Side-chain replacements in a minibinder against ribosomal protein uL30m

The target is the large ribosomal subunit protein uL30m from Trebouxiophyceae. Its site is mostly loop, with aromatic rings, arginines and exposed backbone close together. The chemical problem is to cover the nonpolar surfaces while leaving the polar groups in water or giving them suitable partners.

Target sequence: MSAEPVRKLYITLRRSFAGTRETQRKTLESLGLRYREQTVIQNNDGCTRGAISKVKHLVEVETDQAFAARKAAEAAARAAREPIRVLHPR

Starting binder, a helical protein of 67 residues: SRYDRLVEMGKMLLDEAERRSDDKKIKDYKQEFSFILEGPKNLEEAINALENLLEDLQDFFEEIINQ

The two are predicted to dock like this:
């Protein structure tokens, strides 16, 4: 296994683009981000990383591994809340 | 429906903001509102996006009033 190349980036718009510079809004559009809390998937390449750096204060970036781990943890937490009601009829 | 109520609320808040302020953020919020109406394909995503926008608009209104 070579260096852990992250092939996909999960980019979430965490803040509205209201009041941002036009170049920053255009950068968000190029990433596909149009409203707060939208998540998009982009390739991990130089163009994408450059775009992210221009708007890093507005977005949250996750690797595909981190995103999958967070979703699995959320699903596990949700399942733990009421997992047994049907499974233990006596 | 909840979606229709949220859309109506968004229109009312944007219209009122425009009457009270010339802040350029209003144009940007209107653009975001338009994206939400045209973008999400499932209803739950659209409702969540509208709720998030309405929170931002309410915060913006408090900012305008407290100048």

All structures and binding effects here are computed, not measured, and may be mistaken. Each variant is made from the current lead, initially the starting binder. Target residues are always labelled as such; all others belong to the binder.

1. Q31M replaces a helix 2 glutamine resting on target F17, and N52Y replaces a helix 3 asparagine hydrogen-bonded to target R36. Predicted affinity increases, and this variant becomes the current lead. M31 stays on target F17, while Y52 gives up the hydrogen bonds and lies against target R36 and E37. Elsewhere, E44 gains a salt bridge to target R78. Broader nonpolar contact may explain the gain, though neither replacement is tested alone.

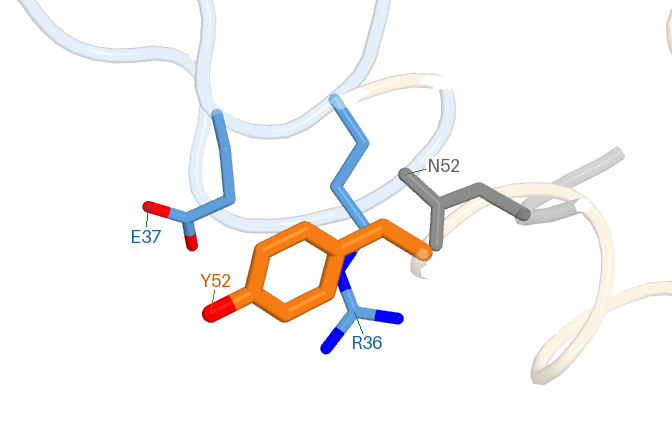
N52Y, with the old side chain in gray, the new one in orange, and target R36 and E37 in blue. In every panel, a dashed line is a polar contact in that particular model; only those that persist from model to model count as bonds in the text.

2. I36W enlarges a side chain touching target Y35, and Q58N shortens one with no regular target partner. The variant falls far behind in the prediction, with no reliable binding arrangement. The indole may be too bulky for the space beside the target's ring.

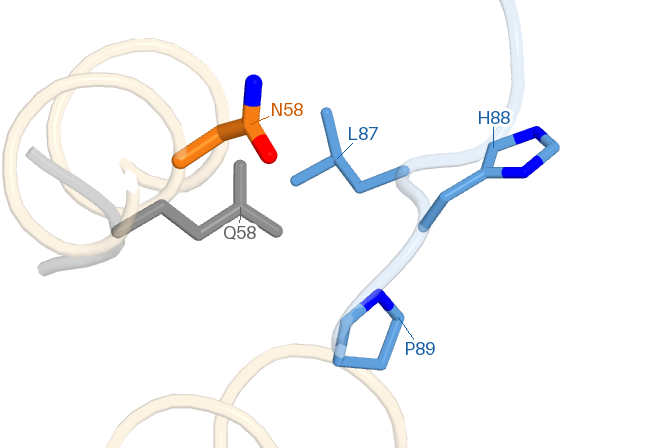
Q58N with target L87, H88 and P89.

3. F35E changes a ring lying against target F17 and R34, while A49K changes a methyl group against target Y35. Predicted affinity decreases sharply, and the binder's placement becomes uncertain. Both replacements put charge into nonpolar contacts, where shedding water is probably costly.

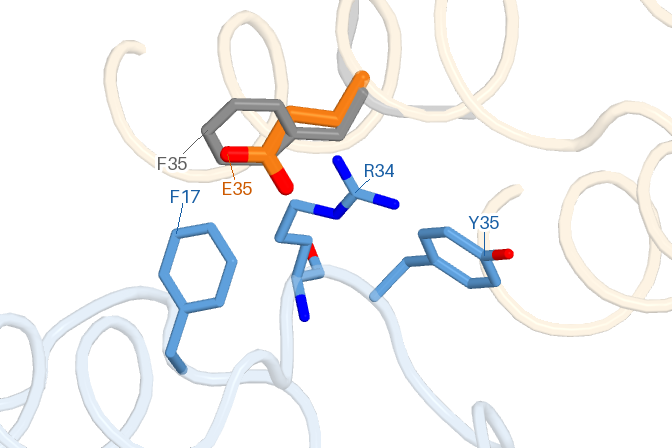
F35E, overlaid on the lead's pose, with target F17, R34 and Y35.

4. K24Q, at a position without a steady contact, accompanies E32Y. E32 hydrogen-bonds to target S16 and the backbone of target R36, and touches target F17 and Y35. This pair underperforms badly in silico and yields no credible complex. A tyrosine probably cannot reproduce the carboxylate's bonds within the same space.

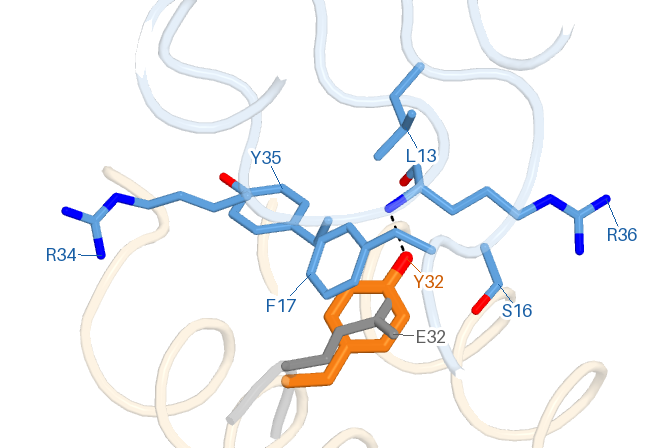
E32Y with target S16, F17, Y35 and R36.

5. K25R, E32D and F35V alter, respectively, a contact with target G19, the hydrogen bonds to target S16 and R36, and the ring against target F17 and R34. The variant comes out far behind in the prediction, without a dependable pose. Aspartate and valine may both be too short to reach their partners.

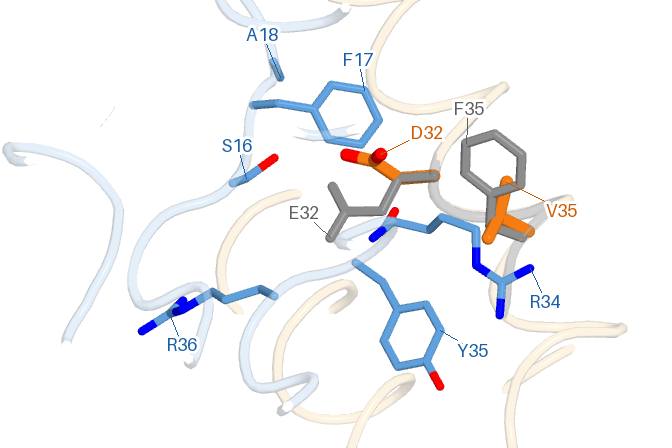
E32D and F35V, overlaid on the lead's pose, with target S16, F17, R34 and R36.

6. E32Q neutralizes the glutamate linking target S16 and R36, P40W replaces a loop proline on target Y35, and D56F replaces an aspartate salt-bridged to target R36. A large decrease in predicted affinity follows, and the docking is unresolved. Losing either carboxylate, or crowding the target's tyrosine, could be responsible.

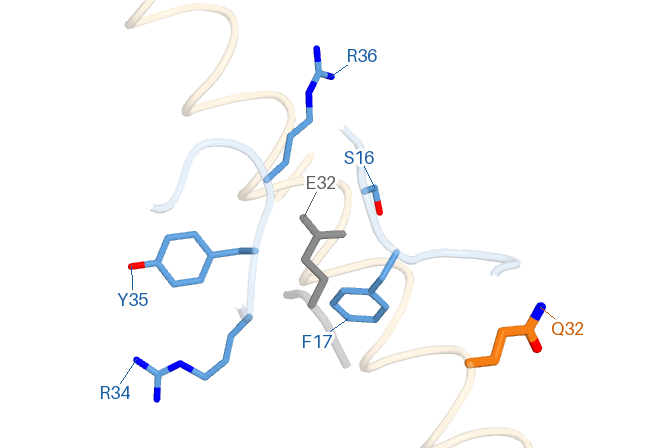
E32Q, overlaid on the lead's pose, with target S16, F17 and R36.

7. K25E reverses a charge beside target G19, and M31F puts a ring where methionine meets target F17. In silico, the variant underperforms by a wide margin. There is no trustworthy structure to explain why, though a rigid ring may fit less readily than flexible methionine.

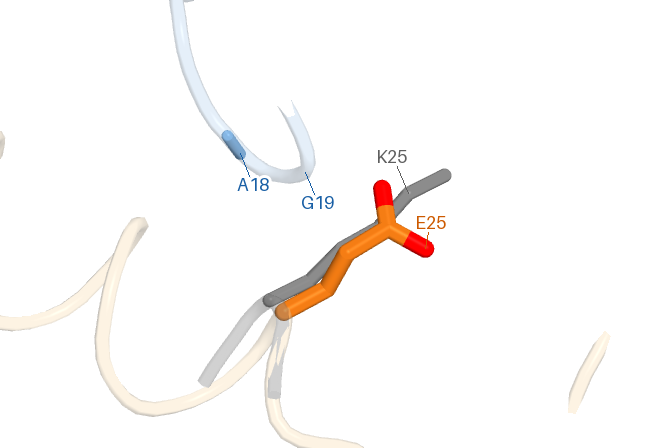
K25E with target A18 and G19.

8. Y29F removes a hydroxyl from the ring on target A18, F35Y adds one to the ring on target F17 and R34, and N42S changes a loop residue with no lasting contact. Predicted affinity is about unchanged, so the current lead stays. Both rings keep their partners, and binder Y35 adds a hydrogen bond to target E29. K41 takes over from P40 against target Y35. The new bond may only repay the cost of displacing water.

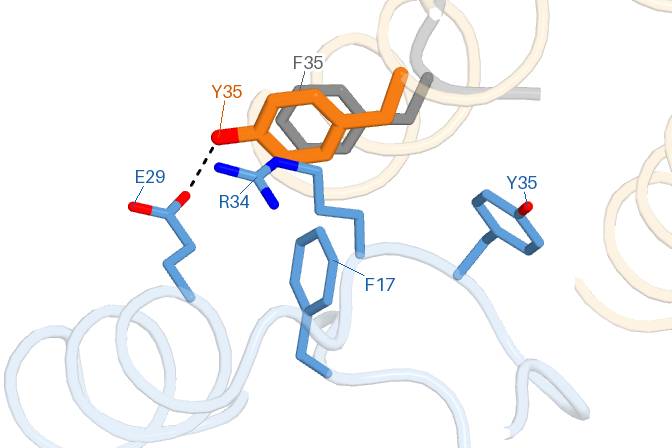
Binder F35Y with target F17, E29 and R34.

9. D28W replaces an aspartate that touches target F17 and A18 and hydrogen-bonds to the backbone of target G19; F35E replaces the ring on target F17 and R34. The prediction puts this variant far behind and gives it no clear placement. F35E also appears in variant 3, so it may account for the loss, but tryptophan could well disrupt the close backbone contact too.

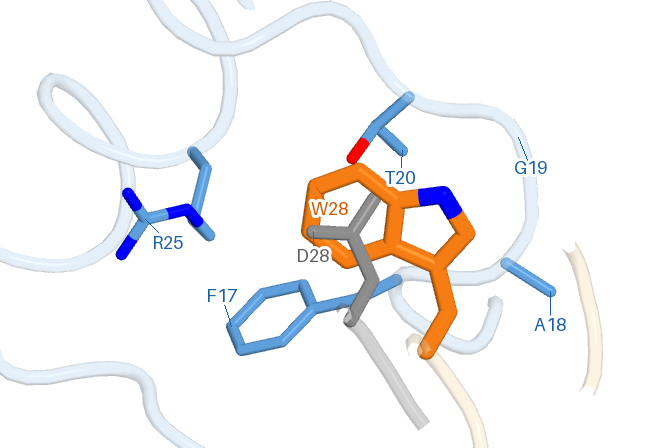
D28W with target F17, A18 and G19.

10. E32P replaces the glutamate bonded to target S16 and R36, and N48I changes a residue that only grazes target E37. Predicted affinity decreases steeply, with no convincing bound structure. Proline lacks the carboxylate and probably distorts helix 2 as well.

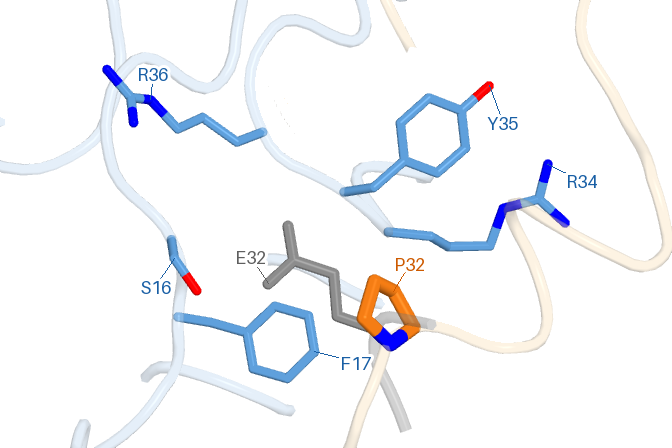
E32P, overlaid on the lead's pose, with target S16, F17 and R36.

11. K25T changes the contact with target G19, E32Y the link to target S16 and R36, and E44D the salt bridge to target R78. The combination strongly underperforms in silico and cannot be placed reliably. E32Y, shared with variant 4, is the likeliest cause.

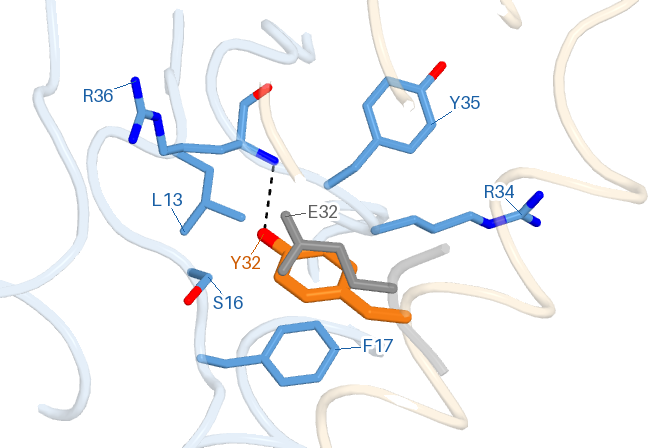
E32Y among target S16, F17, Y35 and R36.

12. G10A and L53F alter positions without steady target contacts, while F35H changes the ring against target F17 and R34. The variant comes out ahead in the prediction, and all three replacements enter the current lead. H35 leaves target F17 but stays against target R34 and hydrogen-bonds to its backbone; D28 also settles against target R25. Histidine may suit this loop by being both flat and polar. Alternatively, alanine could stabilize helix 1, or F53 could improve the binder's internal packing.

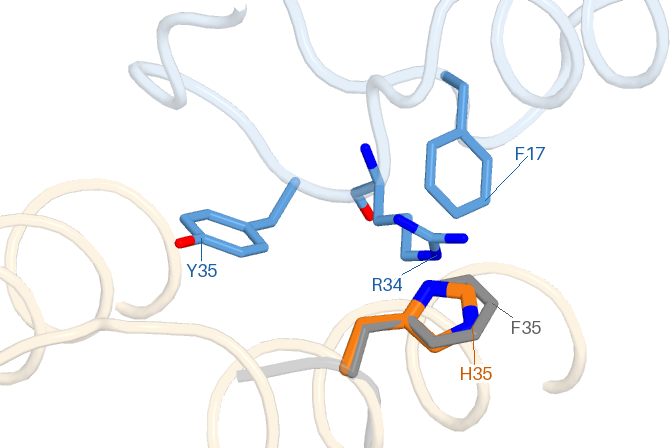
F35H with target F17, R34 and Y35.

13. K25H replaces the lysine on target G19, and Y52D the ring against target R36 and E37. Predicted affinity decreases. The binder shifts, H25 keeps its contact, and D52 forms salt bridges to target R36 and R78, with E51 also pairing with the latter. Exposed ion pairs may be worth less than the tyrosine's broad contact, although K25H could contribute.

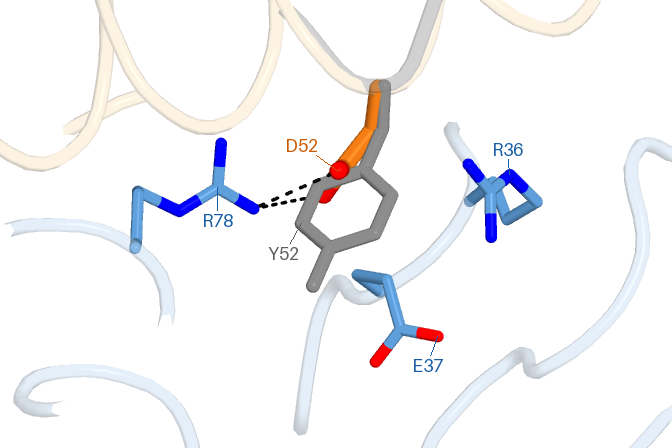
Y52D with target R36, E37 and R78, the earlier binder overlaid on the variant's pose.

14. Y29F trims the ring on target A18, and D56Q neutralizes a salt-bridge partner of target R36. This variant lands far behind in the prediction. In a shifted pose, both residues still touch their partners, but the salt bridge is gone. Since Y29F is tolerated in variant 8, the missing charge is the more plausible cause.

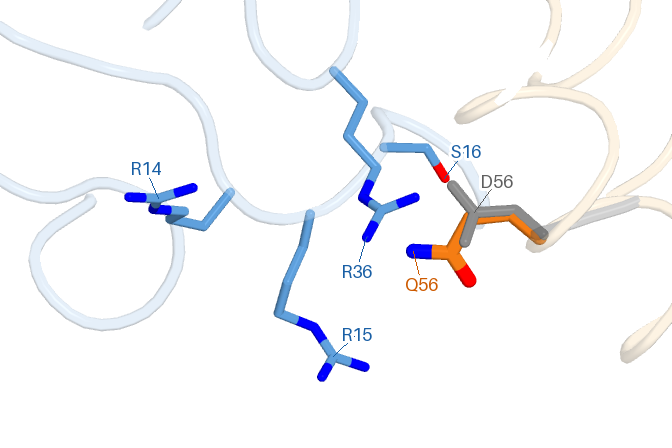
D56Q with target R14, R15, S16 and R36, the earlier binder overlaid on the variant's pose.

15. E32D shortens the glutamate spanning target S16 and R36, and E55Q neutralizes a residue that just brushes target R36. Predicted affinity decreases greatly, and no well-defined complex emerges. Because E55 is marginal and aspartate keeps the charge, reach appears to matter at position 32.

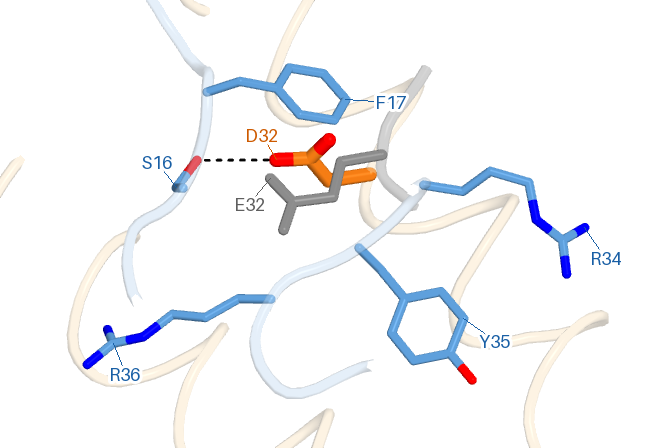
E32D with target S16, F17, Y35 and R36.

16. D23S, in a loop, and I26F, in helix 2, replace residues with no consistent target contact. The pair outperforms the current lead in silico and is carried forward. Neither new residue engages the target, but nearby K24 now hydrogen-bonds to the backbone of target T20 and forms a salt bridge with target E22. D28 loses its packing and salt bridge with target R25. The effect seems indirect, perhaps an adjustment at the start of helix 2.

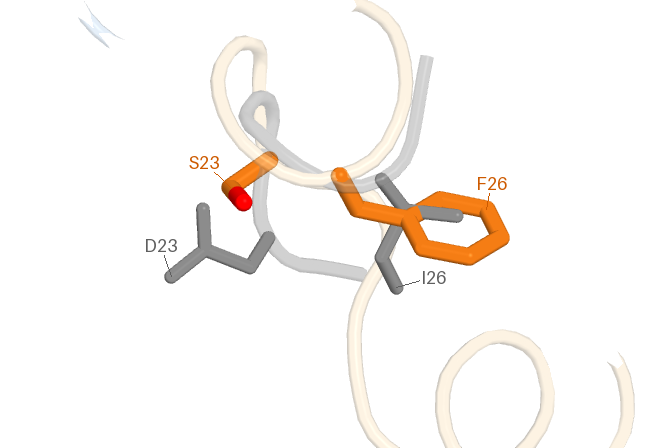
D23S and I26F, with no target residue near enough to draw.

17. I36Q makes the contact with target Y35 polar, and D56Y replaces the aspartate paired with target R36. The result is a large drop in predicted affinity, with the binding geometry left in doubt. Both weaker nonpolar packing and the loss of the acid are plausible causes.

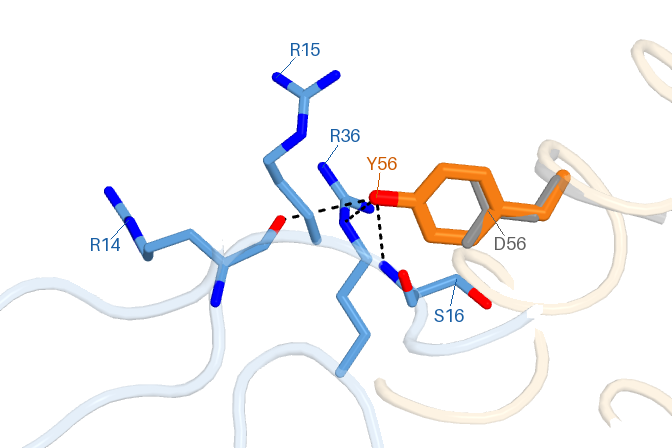
D56Y with target R14, R15, S16 and R36.

18. I36F places a ring where isoleucine meets target Y35, again with D56Y at the salt bridge to target R36. The variant underperforms heavily in silico and has no secure placement. Keeping position 36 nonpolar brings no rescue, which points toward D56Y, although phenylalanine may itself fit poorly.

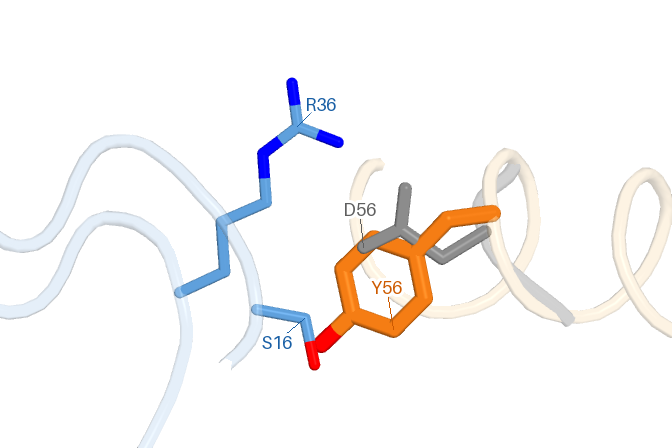
D56Y, overlaid on the lead's pose, with target S16 and R36.

The best design is variant 16, which comes out far ahead of the starting binder in the prediction and has a confidently modelled interface. It carries G10A, D23S, I26F, Q31M, F35H, N52Y and L53F.

Final sequence: SRYDRLVEMAKMLLDEAERRSDSKKFKDYKMEFSHILEGPKNLEEAINALEYFLEDLQDFFEEIINQ

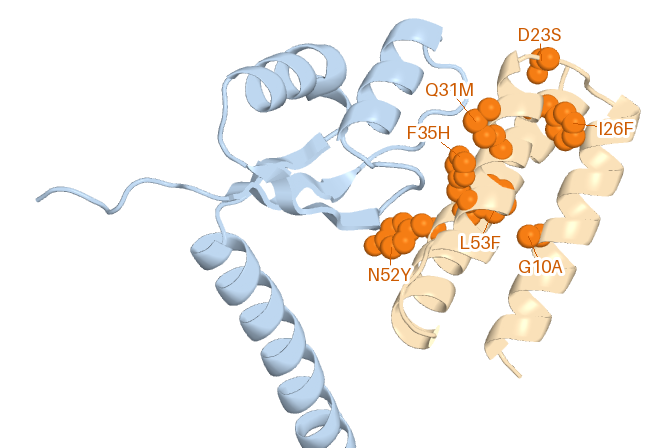
The final complex, with the target in pale blue, the binder in pale orange, and side chains that differ from the start as orange spheres.

The predictions favor two well-placed acids: a glutamate at position 32, long enough to bond with target S16 and the backbone of target R36, and an aspartate at 56 that pairs with that arginine's side chain. Every variant altering either falls far behind, although each also carries other replacements.

Around these acids, the favored design fits closely against the loops. K25, D28 and Y29 cover target A18 and G19, with D28 supplying a hydrogen bond to the backbone. Flexible M31 meets target F17, while compact, nonpolar I36, P40 and A49 surround target Y35 and E45 hydrogen-bonds to it. Rings appear to suit position 35, against target R34, and position 52, against target R36 and E37. At the edge, K24 reaches target T20 and E22, apparently helped by changes to its neighbors.

The predictions argue against shortening E32, neutralizing either central acid, adding bulk or charge around target Y35, or exchanging the rings at 35 and 52 for acids simply because a target arginine lies nearby.